Designing a minibinder against a bacterial DUF3990 domain-containing protein

Target sequence, DUF3990 domain-containing protein: MNDRIEVYGYHGTSQTKAASILKNGFLSSDNDYDWLGTGIYFFQDAPMRAKKWATEMHPDEPAVICSLIELDNCIDLFDIMWFPILKNVYNLFDEEYRSTNRPFPKQNPSRSKAHRLDCAFFNYASQFLSRQGQIVTSIRAVFVEGECIFPDSAIFDLAHVQIAVRNPAVIKESYLV

Starting binder sequence: LKEELGKMNLADLADLLEEVEDIDDELAQAVADMAKKKLVEDEPSPNVGRAVKDHLDEFAASR

Folding the sequences together gives this model.
Amino acid sequence: MNDRIEVYGYHGTSQTKAASILKNGFLSSDNDYDWLGTGIYFFQDAPMRAKKWATEMHPDEPAVICSLIELDNCIDLFDIMWFPILKNVYNLFDEEYRSTNRPFPKQNPSRSKAHRLDCAFFNYASQFLSRQGQIVTSIRAVFVEGECIFPDSAIFDLAHVQIAVRNPAVIKESYLV
Amino acid sequence: LKEELGKMNLADLADLLEEVEDIDDELAQAVADMAKKKLVEDEPSPNVGRAVKDHLDEFAASR
Repeated sequence: MNDRIEVYGYHGTSQTKAASILKNGFLSSDNDYDWLGTGIYFFQDAPMRAKKWATEMHPDEPAVICSLIELDNCIDLFDIMWFPILKNVYNLFDEEYRSTNRPFPKQNPSRSKAHRLDCAFFNYASQFLSRQGQIVTSIRAVFVEGECIFPDSAIFDLAHVQIAVRNPAVIKESYLV
Repeated sequence: LKEELGKMNLADLADLLEEVEDIDDELAQAVADMAKKKLVEDEPSPNVGRAVKDHLDEFAASR
């Protein structure tokens, strides 16, 4: 059976950028600090979280795009099967820096929450797996953010599922919501 | 100075702001202004974007 999973991803942006995306397609983010590496970032099944994000970043003209995303060839961190694989890839990643005497990416999170190590690692892992014939089109992870929903709660009010789409071909349909 | 700041990405500017915000008011303001511009231009992921926006809002409120 094909491991095909389709989900709705919500992308918060500006009305101007959304109009361009719907006409011309998504453009990948290639920052060295984004937690899952290069990609187009979505909130899975969370339109209000995406709206909150869009409003925070673009208060004058917020917009949310809903996209149908195929999670074929996904590094999917919803379950534990990927963690042993990623640990082995990390050993190769680490050895490559040691053998070439390059500065190791610093993860020391600051107020920016820049995750330069995670970013560099997921980009390396995606490229390494591709060279092995395992195409990676997306990465999905769960992130805990925000404030406790009441004192001492273990539930955080901005916890979400995030998808970094590395290959736009898996984005099937997109529309304003 | 402005030319050098313009070459820095959002995360680098935020790190610099953290270092200078209690030391040099004029430099801190220039860094914050450039970070606000990069916040839109870099299109950061939500995790980083929110964290930097919160930092910039706190900086502005402390003035």

Nothing here rests on measurement; every structure and every effect on binding is a computed prediction.

Problem: Briefly, what does D15E/L39P/E58W in the starting binder do to predicted binding?

Solution: It impairs it. Originally, binder Asp15 hydrogen-bonds to target Ser110 and pairs with Arg116, binder Leu39 rests against target Met57, and binder Glu58 pairs with target Arg111. The mutant cannot be placed reliably, so its contacts are unknown. Proline may disturb the helix at 39, but no single change can be blamed.

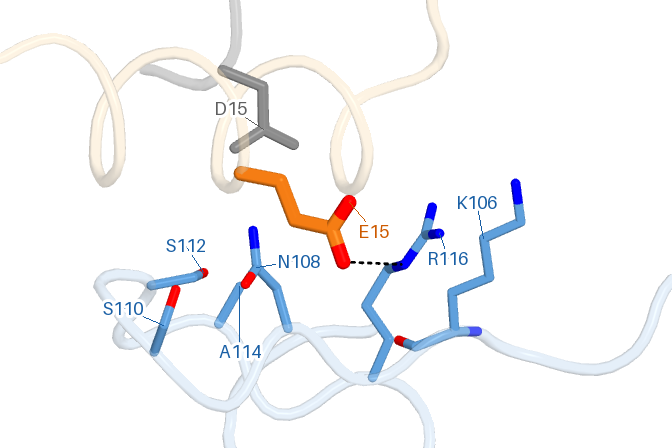
D15E near target Ser110 and Arg116, with the old side chain gray, the new one orange and target residues blue. Each close-up shows one of several predicted models, with close polar atoms joined by dashes; a bond that most other predictions lack is treated as absent in the text.

Problem: Should I expect D15S/G49N/E58K to leave binding intact, or change it?

Solution: Expect a change for the worse from the starting design, again without a dependable pose. The binder gives up acids that paired with target Arg116 and Arg111, and its Gly49, which grazed target Trp53, acquires a side chain. Lost attraction and crowding are both plausible causes.

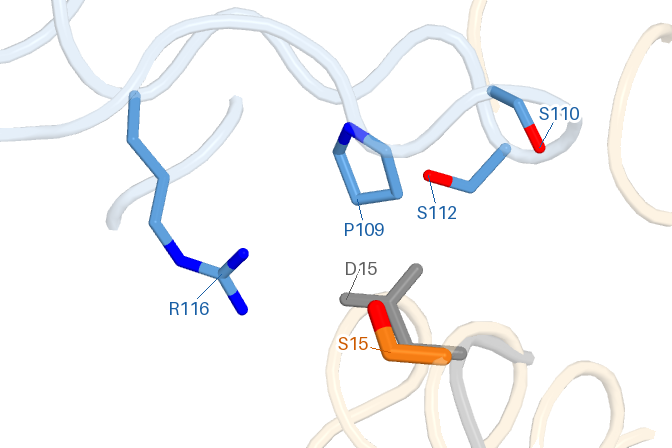
D15S beside target Ser110, Ser112 and Arg116.

Problem: Is predicted binding preserved in the V48A mutant?

Solution: Yes, essentially. Alanine touches target Tyr33 as valine did, suggesting that the extra methyl groups add little at this helical position. Binder Asp15 shifts its hydrogen bond from target Ser110 to Ser112. The starting design is kept.

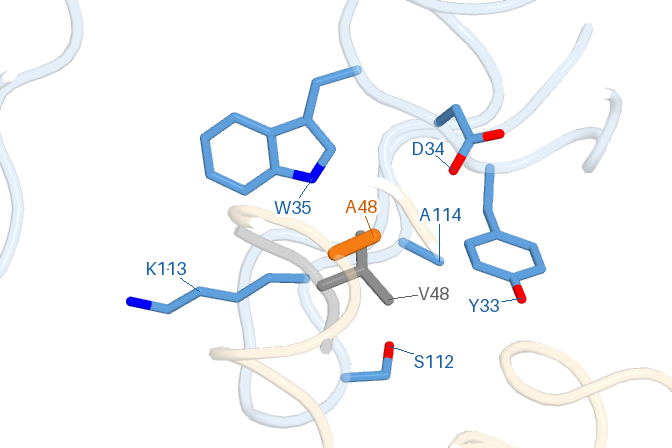
V48A with target Tyr33, Ser112 and Lys113.

Problem: Is P44Y predicted to be favourable or unfavourable for binding?

Solution: Favourable, and this becomes the best design so far. The binder's loop proline touched only target Tyr33, whereas tyrosine reaches Trp53 too. Spanning two aromatic side chains probably buries more surface. Nearby, the backbone hydrogen bond to target Asn31 passes from binder Asp42 to Glu43.

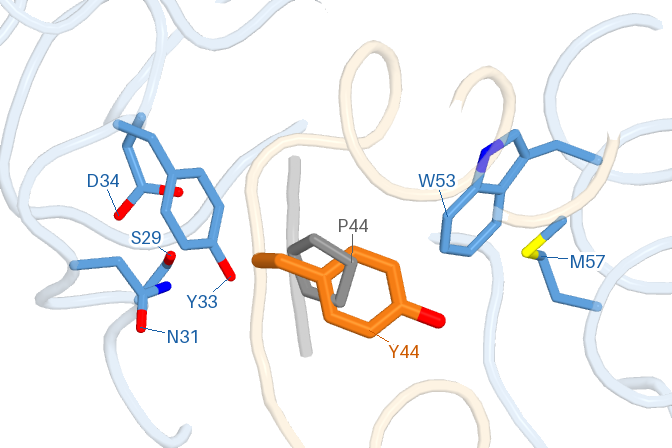
P44Y with target Asn31, Tyr33 and Trp53.

Problem: Is N47E tolerated without loss of predicted affinity?

Solution: No, predicted affinity falls, and the change is dropped. Binder Asn47, early in the last helix, hydrogen-bonds to target Glu145 and Gln162. Glutamate bonds to target Trp35 and Gln162 and reaches Phe143, but loses Glu145 and sits near Asp34. An extra negative charge may be costly in these acidic surroundings.

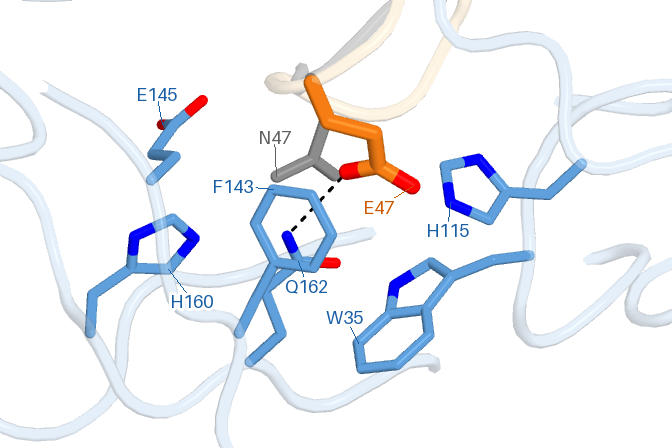
N47E among target Trp35, Phe143, Glu145 and Gln162.

Problem: Briefly, how does H55F affect modelled binding?

Solution: It improves it, and joins P44Y in the best design so far. Both rings lie against target Arg111 from the binder's last helix, so the contacts alone do not explain the gain. Phenylalanine may offer a better face for a cation–pi interaction.

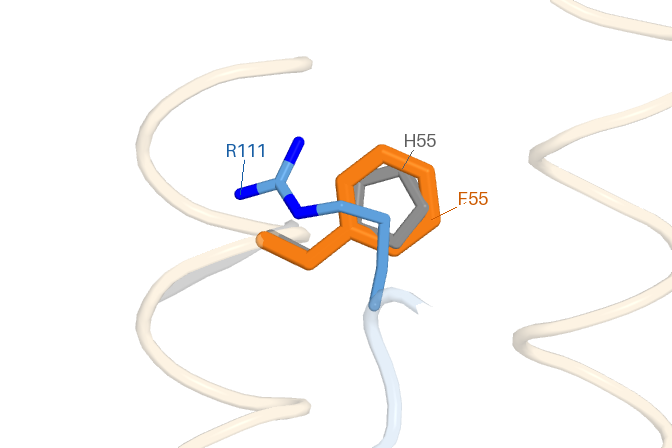
H55F beside target Arg111.

Problem: With binder Phe55 in place, should I expect N47E to leave binding intact, or change it?

Solution: Expect it to worsen, so binder Asn47 stays. Glutamate again trades the hydrogen bond with target Glu145 for one with Trp35, and binder Glu43 again loses backbone bonds to target Ser29 and Asn31. The close approach to target Asp34 is absent this time, so that repulsion cannot be the whole explanation.

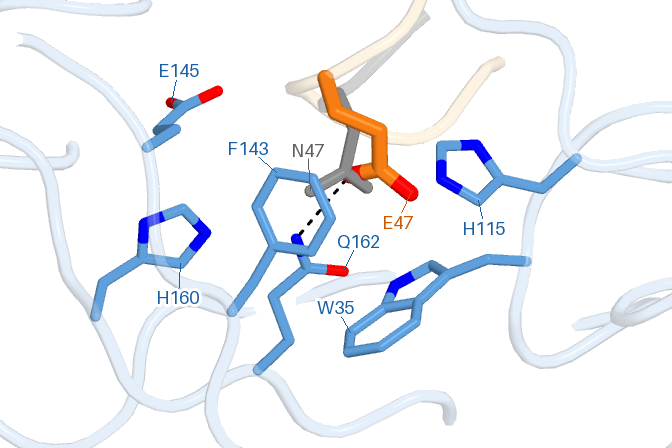
N47E with target Trp35, Glu145 and Gln162.

Problem: Is predicted binding preserved in the L10M/E18F/Y44K mutant?

Solution: No, it is greatly reduced, and the mutant is discarded. Binder Met10 still touches target Tyr33, and binder Phe18 stays against target Arg111 but loses the hydrogen bond to its backbone. Binder Lys44 leaves target Tyr33 and Trp53 for Leu27, Ser28 and Ser29. Losing that aromatic packing is a likely contributor, though it is not isolated here.

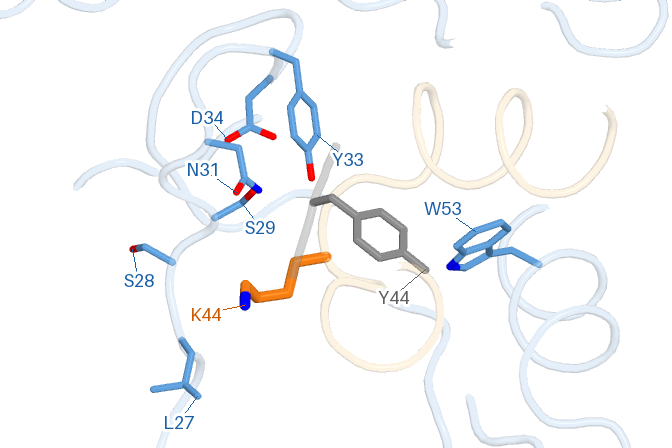
Y44K with target Leu27, Ser29, Tyr33 and Trp53.

Problem: Is A11V tolerated without loss of affinity?

Solution: No, computed affinity drops sharply, and alanine stays. In the binder's second helix, Ala11 sits against target Tyr33. Valine also reaches target Ser112 and Ala114, while binder Leu10 loses touch with target Tyr33. More contacts need not help: the branched side chain may be too bulky for this space, and it suits a helix less well.

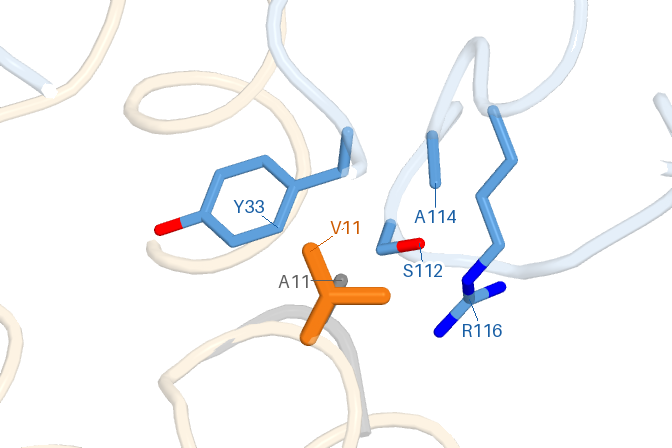
A11V among target Tyr33, Ser112 and Ala114.

Problem: Is N47E/V48A/R50S predicted to be favourable or unfavourable for binding?

Solution: Strongly favourable, and all three changes enter the best design so far. Binder Arg50 sat near the like charge of target Arg49, whereas serine hydrogen-bonds to target Trp53. Binder Glu47 bonds to target Gln162 and Trp35, now including the latter's backbone, and binder Ala48 keeps its contact with target Tyr33.

Tried alone in earlier designs, N47E hurt and V48A was neutral. Removing the arginine may relieve repulsion and let the glutamate settle, but R50S is never tested alone, so the credit belongs to the combination.

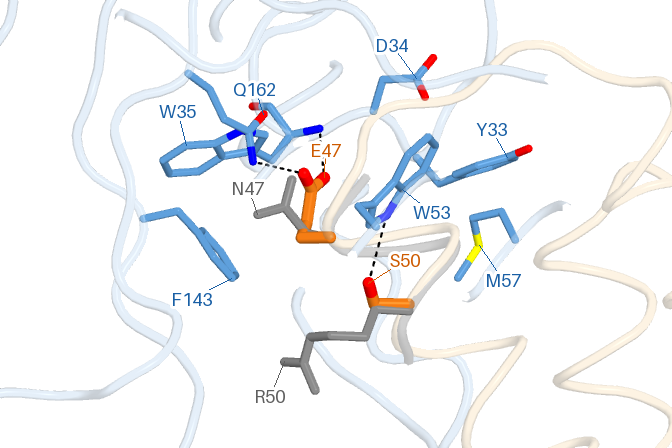
N47E and R50S with target Trp35, Trp53 and Gln162.

Problem: Briefly, what does Y44D do to predicted binding?

Solution: It impairs it severely, so tyrosine stays. No trustworthy pose emerges for the mutant. Binder Tyr44 lay against target Tyr33 and Trp53, with a backbone bond to Ser29, and a short, charged aspartate presumably cannot replace the ring's packing.

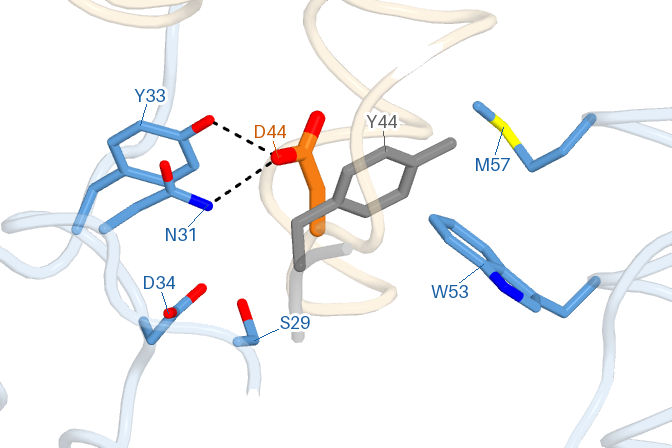
Y44D with target Ser29, Tyr33 and Trp53.

Problem: Should I expect E58D to leave binding intact, or change it?

Solution: Expect it to stay intact. Either acid forms a salt bridge from the binder's last helix to target Arg111, whose flexible side chain probably accommodates the difference in length. With no clear gain, binder Glu58 is kept.

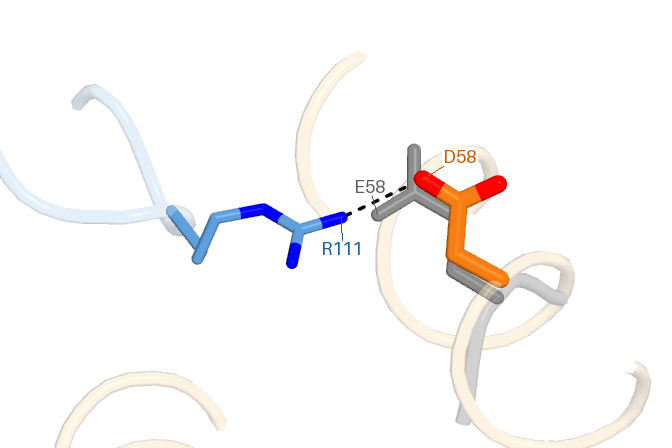
E58D beside target Arg111.

Problem: Is modelled binding preserved in the E43F mutant?

Solution: No, it is reduced, and glutamate stays. In the binder's loop, Glu43 forms a salt bridge with target Lys17 and a backbone bond to Asn31. Phenylalanine touches target Lys17, Leu27 and Ser29 but makes neither polar link, and binder Tyr44 loses its backbone bond to target Ser29. Packing apparently does not compensate.

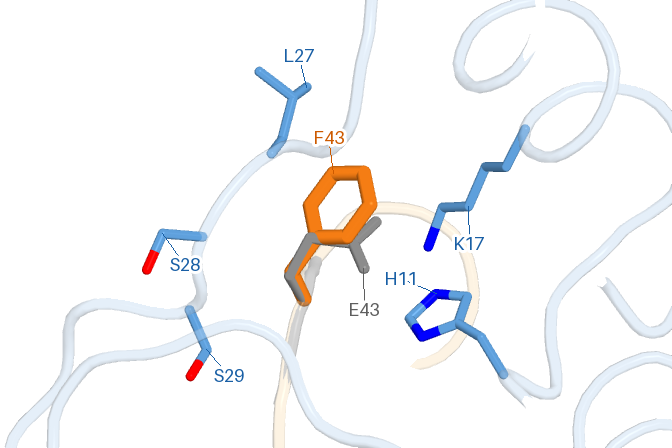
E43F near target Lys17, Leu27 and Ser29.

Problem: Is Y44P/E47D/S50R predicted to be favourable or unfavourable for binding?

Solution: Strongly unfavourable, and nothing is carried forward. Binder Pro44 and Arg50 both lack their predecessors' contacts with target Trp53, although the arginine gains a salt bridge to target Glu145. The shorter binder Asp47 hydrogen-bonds to target His115 instead of Trp35 and Gln162. Any of these losses could contribute.

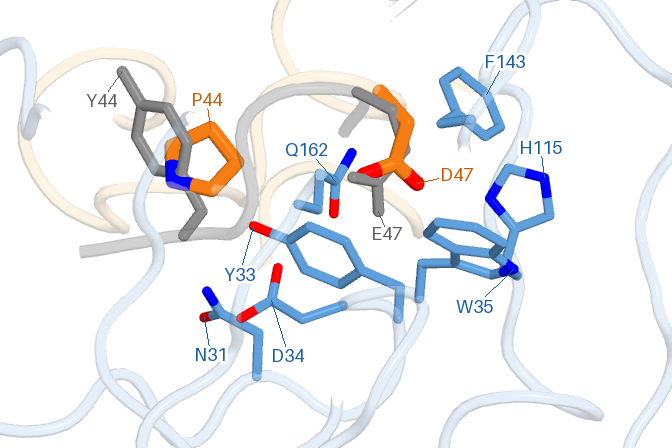
E47D and Y44P with target Tyr33, Trp35, His115 and Gln162.

Problem: Is S45M tolerated without loss of affinity?

Solution: No, much predicted affinity is lost, so serine stays. The side chain of binder Ser45, in the loop, hydrogen-bonds to target Asp34. Methionine keeps the backbone bond to that residue and adds packing with target Trp35 and Phe143, but has no hydroxyl. It probably crowds the site while depriving the aspartate of a partner.

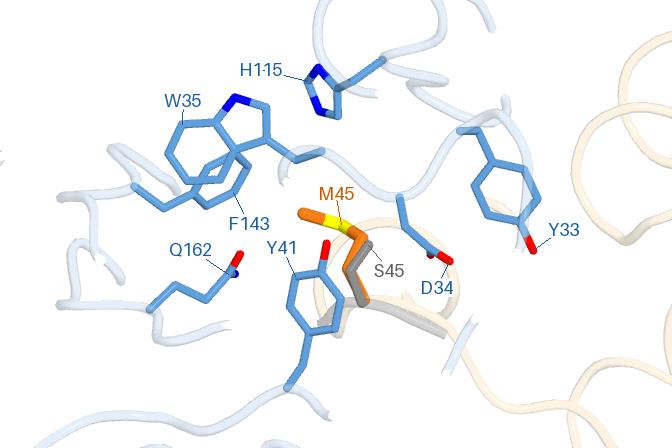
S45M among target Asp34, Trp35, Tyr41 and Phe143.

Problem: Briefly, how does E43D/S45R/F55Q affect predicted binding?

Solution: It impairs it greatly, and the mutant, which has no reliable placement, is set aside. The changes shorten the acid that reached target Lys17, replace the small partner of target Asp34 with a bulky one, and remove the ring against target Arg111. Bulk at 45 is a reasonable suspect after S45M, but the effects cannot be separated.

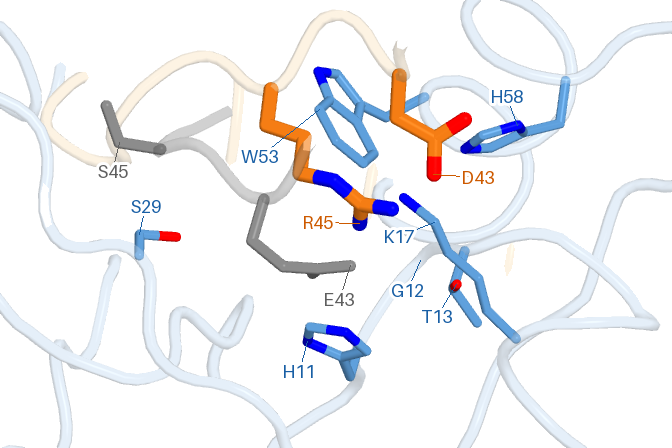
S45R and E43D laid onto the earlier design's pose, with target Lys17, Ser29 and Trp53.

The best design overall carries P44Y/N47E/V48A/R50S/H55F. It is predicted to bind far better than the start, with a confidently modelled interface.

Final binder sequence: LKEELGKMNLADLADLLEEVEDIDDELAQAVADMAKKKLVEDEYSPEAGSAVKDFLDEFAASR

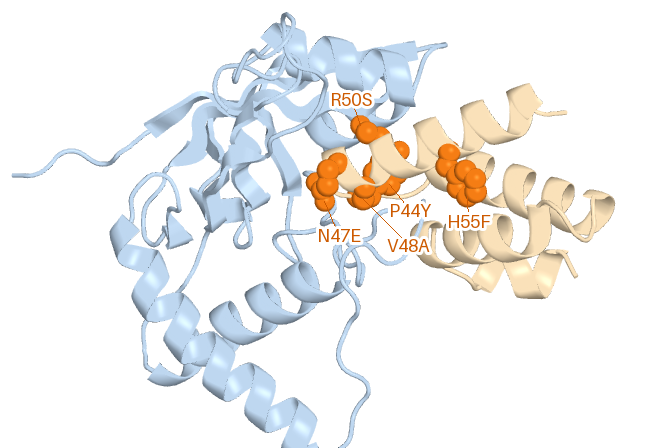
The final complex, with the target pale blue, the binder pale orange and side chains that differ from the start as orange spheres.

The predictions favour a binder loop with an acid at 43 for target Lys17, an aromatic ring at 44 across target Tyr33 and Trp53, and a small hydroxyl side chain at 45 for target Asp34. In the following helix they favour binder Glu47, Ala48 and Ser50 as a set, meeting target Trp35, Gln162, Tyr33 and Trp53. Target Arg111 is well served by phenylalanine at binder position 55 and either acid at 58. The binder's second helix does better with alanine at 11 than valine, and retains Asp12, Asp15, Glu18 and Glu21 facing target Arg111 and Arg116, although none of these acids is tested alone.

The predictions argue against added bulk at binder positions 11 and 45, replacing the ring at 44 with a charged side chain, trading the acid at 43 for a hydrophobic ring, and introducing Glu47 without its companion changes.